# Fitting a nanobody to a MarR-type protein

A protein surface of helices and loops poses a mixed chemical problem. Nonpolar side chains offer area to bury, but neighboring charges and exposed backbone groups need partners if they are to give up their water. The target here is the HTH marR-type domain-containing protein of Mycoplasmopsis bovigenitalium, and the binder is a nanobody. All complexes are modeled, so structures and binding outcomes are predictions rather than measurements.

Target sequence: MSQNLESSIRESLQNLVTSFDKKINKIVLENKITLSQFMVLEALYLQGDMCISQVRDLICSSVGTIPIIINNLEKANLIKRVCVPCDKRMSKLELTNEGWEVISRLLPINKSIIKNSFKNLSEDEKKQLLYLLNKIEIN

Starting nanobody: QVQLVESGGGLVQPGGRLRLSCAASGFRFRAVLIQWYRQSPGTERELVAAINLLTGVTDYGDSVKGRFTISRDNAKTTVYLEMNSLKPEDTATYYCSALYLGQRYWGRGTQVTVSS

Computed backbone of the complex, before any changes:
């Protein structure tokens, strides 16, 4: 049976994401963290301190395991919980000094992987790709 | 959380003009497609205009080309629909919509009535 165009696009997107994940996963495992842990560290590094719910929203593929990932990062002293001054029922996650050192070392490598992966596209083609992806609606 | 708040609707005579505003917030990434839709009673919602907040690329429905202009403010938090040469056929509830990370969000709508 031939695949229709929509199914081929979906499969291609999935395979590209998997390929990106494979490349960075090799590097993060050499540094004794998981890919999911790296994604949490990256989010905190790029976007600053955030609540666990905000982290969960950013890391779509790990819905059921976020508390475990956070606890393991805390146990490894890569992140810490701090109280929100105005609401004691909320806590924010922050990078520790050790967490900063890990992500500062790994993030340039990830940026290089991403940059190289798009080297065959012109600036206009990258803009067009973003435009097309932004039109996709999932109900 | 994503919020879309429309304003600027009202009653106007044929040939008149109105400017609709959509205050859009709650996006972590700027790759957001903002659209204006309109709906008259008994009809399906009709796409009127679209703008991509990241790229600035615009698009228009055939019935409004040349009469309507979609734009955004410098902070990219408000999207405008300038409606010129209004006709009775333009009477509808106008909705701001955002397509963001595969999900569609809707505002409450604002009424535009074009009548003598």
């Amino acid at each position: 049976m031939s695949q229709n165009l929509e199914s081929s696009i979906r499969e291609s997107l999935q395979n590209l994401v998997t390929s990106f994940d494979k490349k960075i996963n090799k590097i993060v495992l050499e540094n004794k963290i998981t890919l999911s842990q790296f994604m949490v560290l990256e989010a905190l590094y790029l976007q600053g301190d955030m609540c666990i719910s905000q982290v969960r929203d950013l890391i779509c593929s790990s819905v059921g395991t976020i508390p475990i990932i956070i606890n393991n990062l805390e146990k490894a002293n890569l992140i810490k919980r701090v109280c929100v001054p105005c609401d004691k029922r909320m806590s924010k996650l922050e990078l520790t000094n050790e967490g900063w050192e890990v992500i500062s070392r790994l993030l340039p490598i990830n940026k290089s992987i991403i940059k190289n992966s798009f080297k065959n596209l012109s600036e206009d083609e990258k803009k067009q790709l973003l435009y097309l992806l932004n039109k996709i609606e999932i109900n | 959380q994503v919020q879309l708040v429309e304003s600027g609707g009202g009653l106007v005579q044929p040939g008149g003009r109105l400017r609709l505003s959509c205050a859009a917030s709650g996006f972590r990434f700027r790759a957001v497609l903002i659209q204006w839709y309109r709906q008259s009673p008994g009809t399906e919602r009709e796409l009127v205009a679209a703008i991509n907040l990241l790229t600035g690329v615009t698009d228009y429905g055939d019935s409004v080309k040349g009469r309507f202009t979609i734009s955004r403010d410098n902070a990219k938090t408000t999207v405008y629909l300038e409606m010129n040469s209004l006709k009775p056929e333009d009477t509808a509830t106008y909705y701001c919509s955002a397509l963001y990370l595969g999900q569609r969000y809707w505002g409450r709508g604002t009424q535009v009535t074009v009548s003598s």

Numbering runs sequentially along each chain, without an antibody scheme. Each step makes a substitution in the binder and compares the variant with its parent, the best design so far.

## CDR3 and the target backbone

What does L101R do in CDR3?

Prediction: Predicted affinity increases, and L101R is carried forward. With leucine, the starting design has no reliable placement on the target. Arginine hydrogen-bonds to the backbone of target D57 and L58. Its long side chain ends in hydrogen-bond donors suited to backbone carbonyls, which plausibly provides an anchor that leucine cannot.

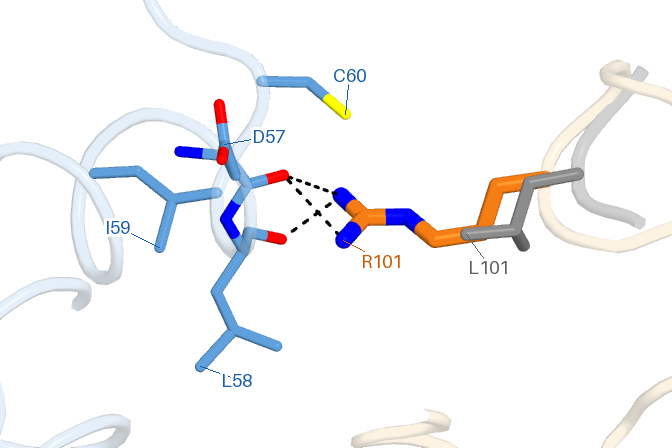
L101R is shown near target D57, L58, I59 and C60, with the old side chain gray, the new one orange and target residues blue. These views use one predicted model apiece and draw its polar contacts as dashes; the text counts only contacts that most of the models share.

## Side-chain contacts across the three loops

How does the design respond to F29L in CDR1?

Prediction: The substitution is computed to be unfavorable. Binder F29 rests against target L58, whereas the leucine variant cannot be placed with confidence. Both side chains are nonpolar, so hydrophobicity alone does not seem to satisfy this position. F29 stays.

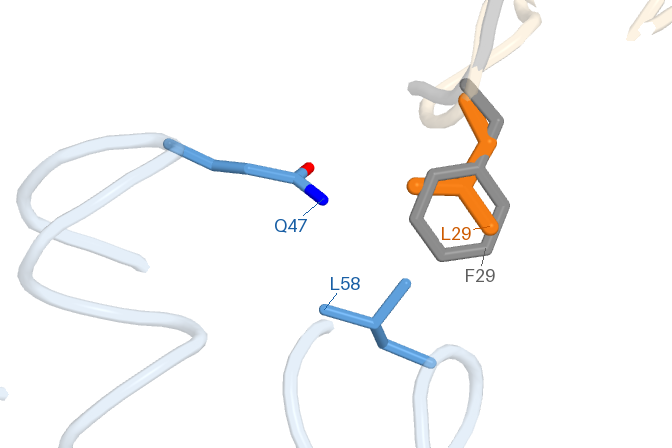
F29L is shown with target Q47 and L58.

What follows from L99Q in CDR3?

Prediction: Predicted affinity decreases, so L99 is retained. This leucine lies against target K135 and E137, and with glutamine the binding mode becomes uncertain. Lysine and glutamate carry their charges on hydrocarbon stems, which may explain why a nonpolar neighbor suits them.

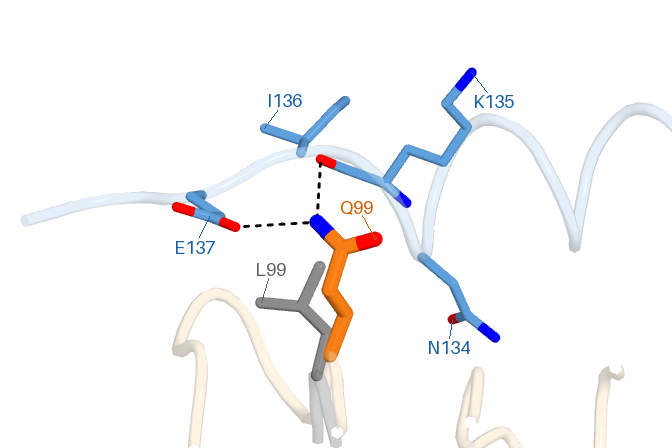
L99Q is shown beside target N134, K135, I136 and E137.

What is the effect of A50V in CDR2?

Prediction: Predicted affinity decreases sharply, and alanine stays. Binder A50 only grazes target Y131, and the valine variant has no dependable pose. A light contact need not mean spare room: the branched valine may crowd the tyrosine or nearby binder residues.

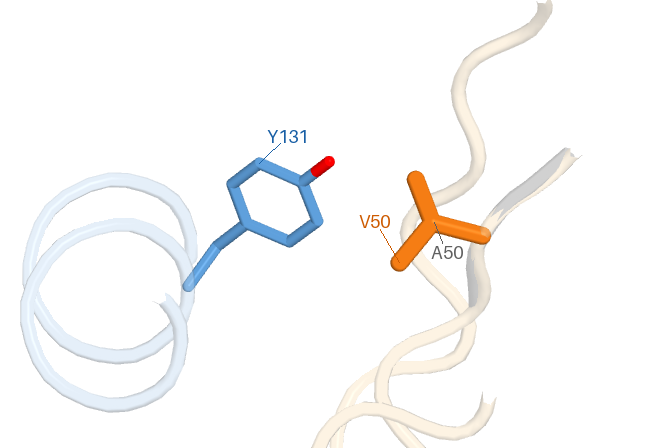
A50V is overlaid on the earlier design's pose, next to target Y131.

How does V32R in CDR1 fare?

Prediction: It is computed to be strongly unfavorable and is dropped. Binder V32 makes only marginal contact with target N134, and arginine leaves the complex poorly defined. So small a contact does not explain the loss, though a bulky, charged residue might disturb the loop's shape.

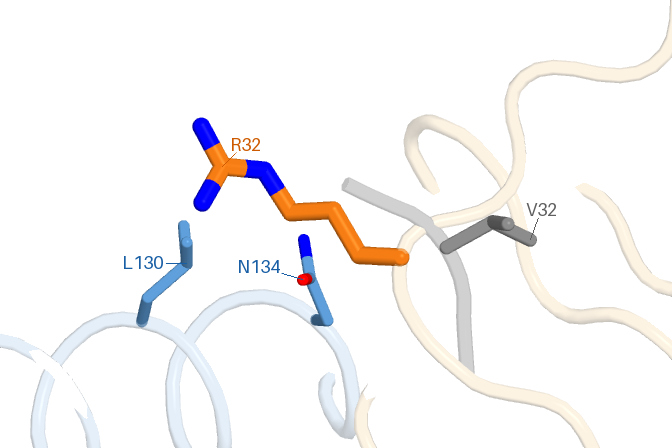
V32R is overlaid on the earlier design's pose, near target L130 and N134.

What happens with L99D in CDR3?

Prediction: Predicted affinity decreases steeply, and L99 remains. Leucine's packing against target K135 and E137 gives way to a model with no trustworthy arrangement. Aspartate, like glutamine, sacrifices nonpolar surface, and its charge may also repel target E137, which would fit the larger penalty.

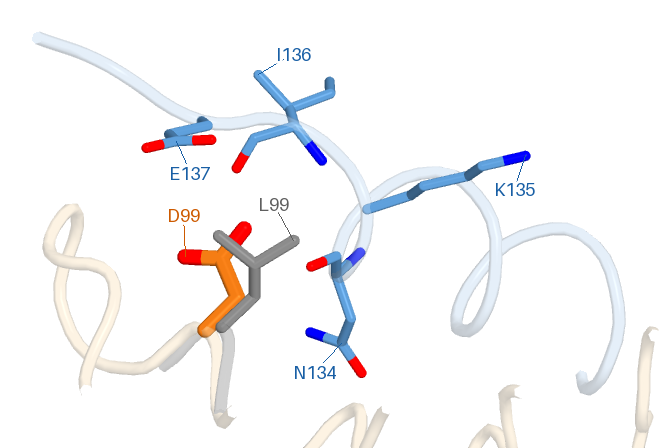
L99D is overlaid on the earlier design's pose, beside target N134 through E137.

What does A31Q bring to CDR1?

Prediction: The change is computed to be unfavorable, so A31 is kept. This alanine sits against target L130 while its backbone hydrogen-bonds to target N134. Glutamine holds no consistent target contact, suggesting that it fits poorly where a methyl group sat. A hydrogen bond appears between binder D59 and target Y131 but apparently does not compensate.

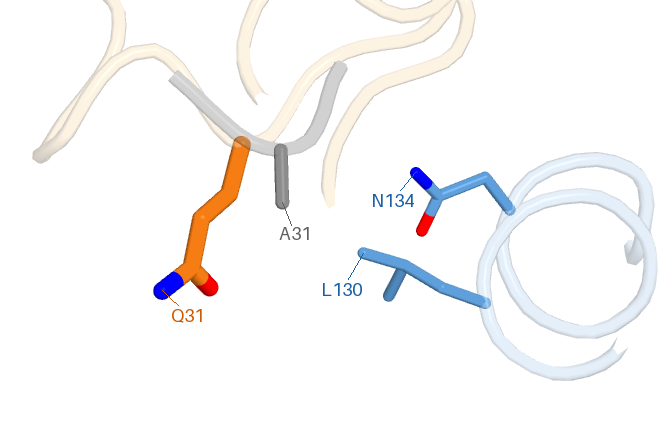
A31Q is shown with target L130 and N134.

How does F29H in CDR1 compare with the best design so far?

Prediction: Predicted affinity decreases, and phenylalanine stays. Binder F29 contacts target L58, but the histidine variant finds no convincing pose. A smaller, more polar ring seems unable to stand in for phenylalanine in this design.

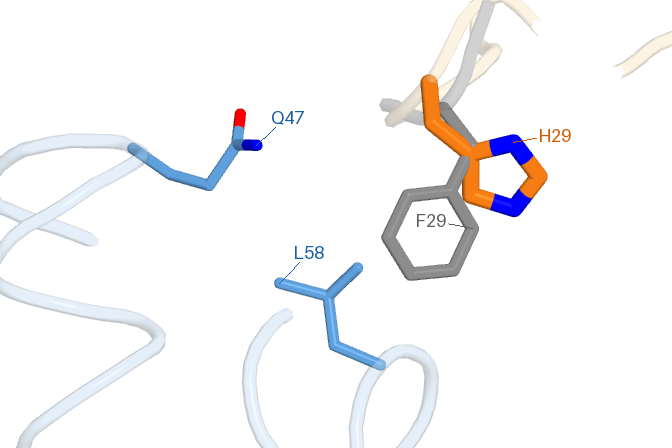
F29H is shown near target Q47 and L58.

What comes of L33R in CDR1?

Prediction: The substitution is computed to be highly unfavorable and is discarded. Binder L33 nestles among target Y131, N134 and K135, while the arginine variant has no secure placement. Arginine probably disrupts that fit and brings a positive charge close to the target lysine.

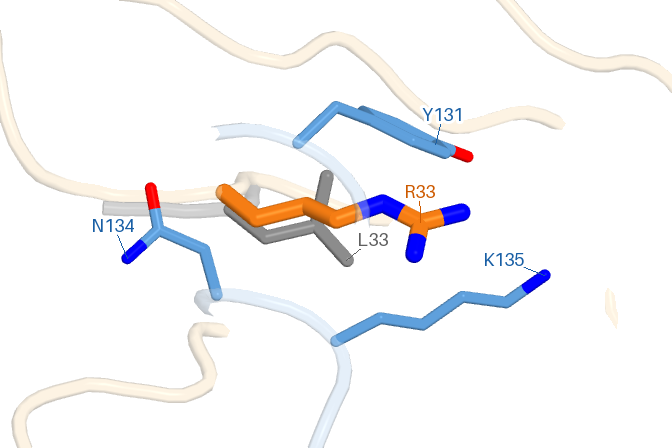
L33R is overlaid on the earlier design's pose, among target Y131, N134 and K135.

## The target's C-terminal helix and tail

What does G102H change in CDR3?

Prediction: Predicted affinity increases, and G102H joins L101R. Glycine offers only a backbone-to-backbone hydrogen bond with target I138. Histidine preserves it, leans against that isoleucine and hydrogen-bonds to the backbone of target L133 and I136. The added contact appears to outweigh a lost hydrogen bond between binder N52 and target N134.

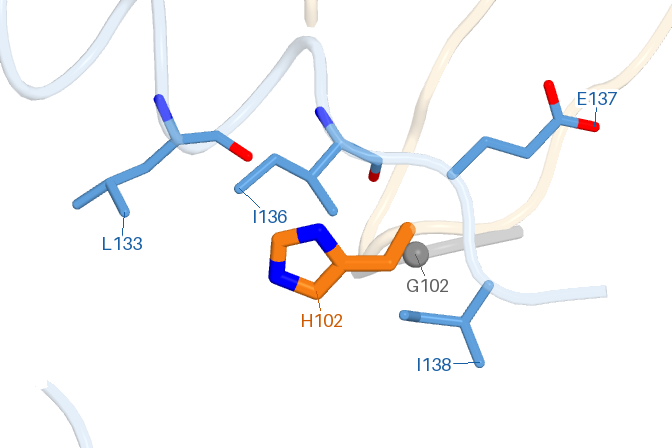
G102H is shown with target L133, I136, E137 and I138.

How does N52L in CDR2 affect the complex?

Prediction: It is computed to be favorable and enters the best design so far. Asparagine by now only brushes target L130, Y131 and N134, whereas leucine fits closely against them. Fuller coverage of this helix face is the likely benefit, even though the backbone of binder A31 loses its hydrogen bond to target N134.

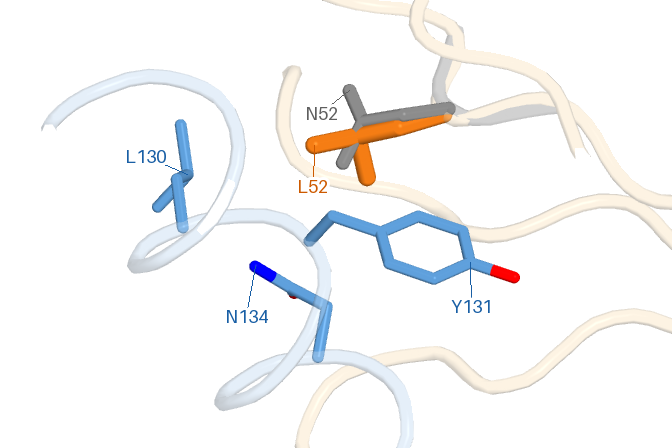
N52L is shown facing target L130, Y131 and N134.

## CDR1 near target Q47 and L58

What is the result of F29Q?

Prediction: Predicted affinity is essentially unchanged, and F29 is retained. Packing against target L58 is replaced by a faint touch on target Q47, so the phenyl ring appears dispensable in this design. The contacts do not explain why glutamine is tolerated when leucine and histidine are not, although those were tested before G102H and N52L were added.

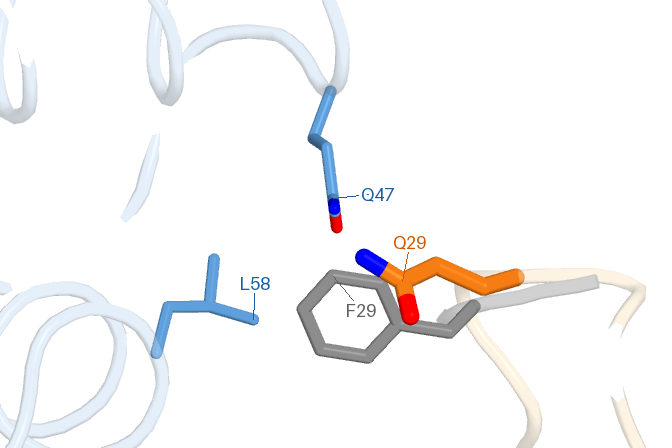
F29Q is shown alongside target Q47 and L58.

## CDR2 and CDR3 along the C-terminal segment

What does L52H do in CDR2?

Prediction: The substitution is computed to be about neutral, so L52 stays. Histidine covers target L130, Y131 and N134 as leucine does, and adds a hydrogen bond to N134. That bond may merely repay the cost of stripping water from a polar ring.

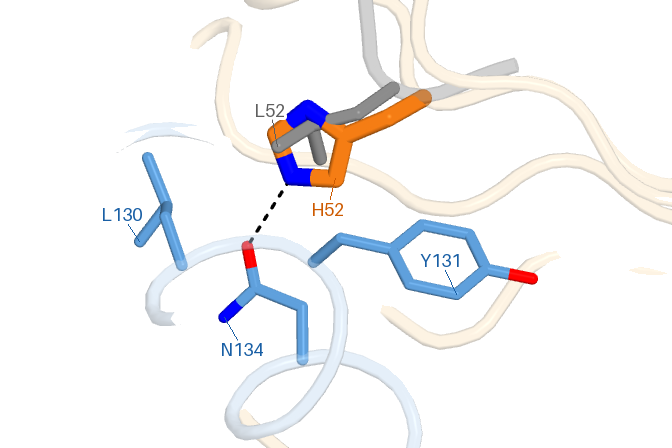
L52H is shown with target L130, Y131 and N134.

How does L52M fare at the same position?

Prediction: Predicted affinity holds roughly level, and leucine is kept. Methionine likewise lies against target L130, Y131 and N134, and binder D59 gains a hydrogen bond to target Y131. The similar outcomes for leucine, histidine and methionine suggest that filling this space matters more than adding hydrogen bonds.

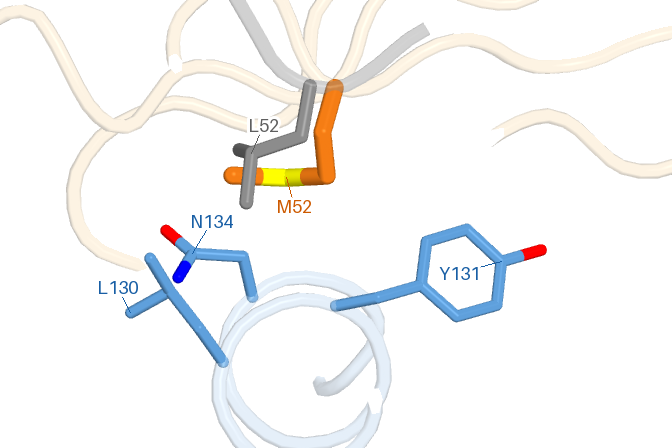
L52M is shown beside target L130, Y131 and N134.

What follows from H102V in CDR3?

Prediction: Predicted affinity hardly moves, and H102 remains. Valine gives up histidine's hydrogen bond to the backbone of target I136 but keeps both the backbone bond and the packing with target I138. Histidine's advantage over glycine may therefore come mainly from packing, or from a less flexible loop.

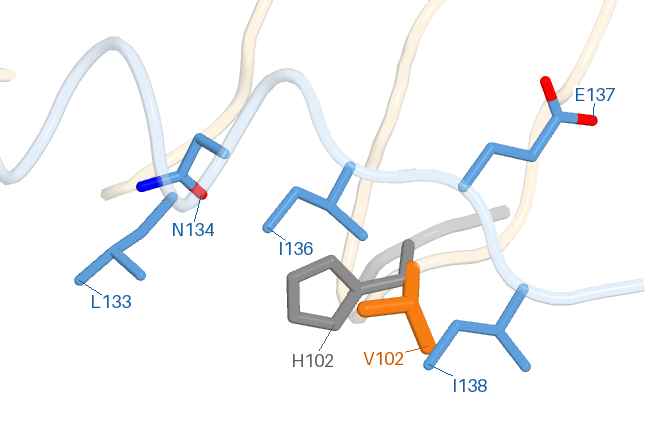
H102V is shown with target L133, N134, I136, E137 and I138.

## The whole interface

The best design overall is N52L/L101R/G102H. Its predicted affinity is far higher than that of the start, and its interface is modeled with moderate confidence.

Final nanobody: QVQLVESGGGLVQPGGRLRLSCAASGFRFRAVLIQWYRQSPGTERELVAAILLLTGVTDYGDSVKGRFTISRDNAKTTVYLEMNSLKPEDTATYYCSALYRHQRYWGRGTQVTVSS

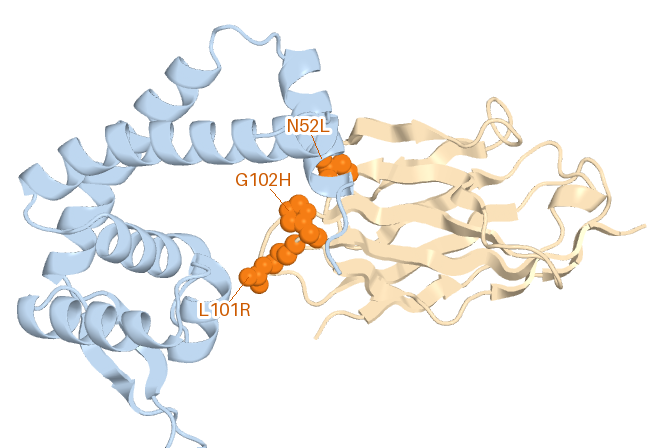
The final complex is shown with the target pale blue, the binder pale orange and side chains that differ from the start as orange spheres.

The predictions favor a binder that covers the target's C-terminal helix and tail while reaching the backbone near target D57. That means leucine at binder positions 33 and 99, a space-filling leucine, methionine or histidine at 52, arginine at 101, and histidine or valine at 102 to meet target I138.

Other modeled contacts are untested by substitution. Binder T55 and V57 rest against target K127, with V57 also meeting target Y131. Binder R28 and Q103 hydrogen-bond to the backbone of target Q47 and I138, respectively, and binder R104 forms a salt bridge with target E137.

Elsewhere on the binder, the predictions favor keeping alanine at 31 and 50, valine at 32 and phenylalanine at 29, where glutamine is also tolerated in the final design. They weigh against leucine or histidine at 29 and glutamine at 31 or 99, and most heavily against valine at 50, arginine at 32 or 33, and aspartate at 99.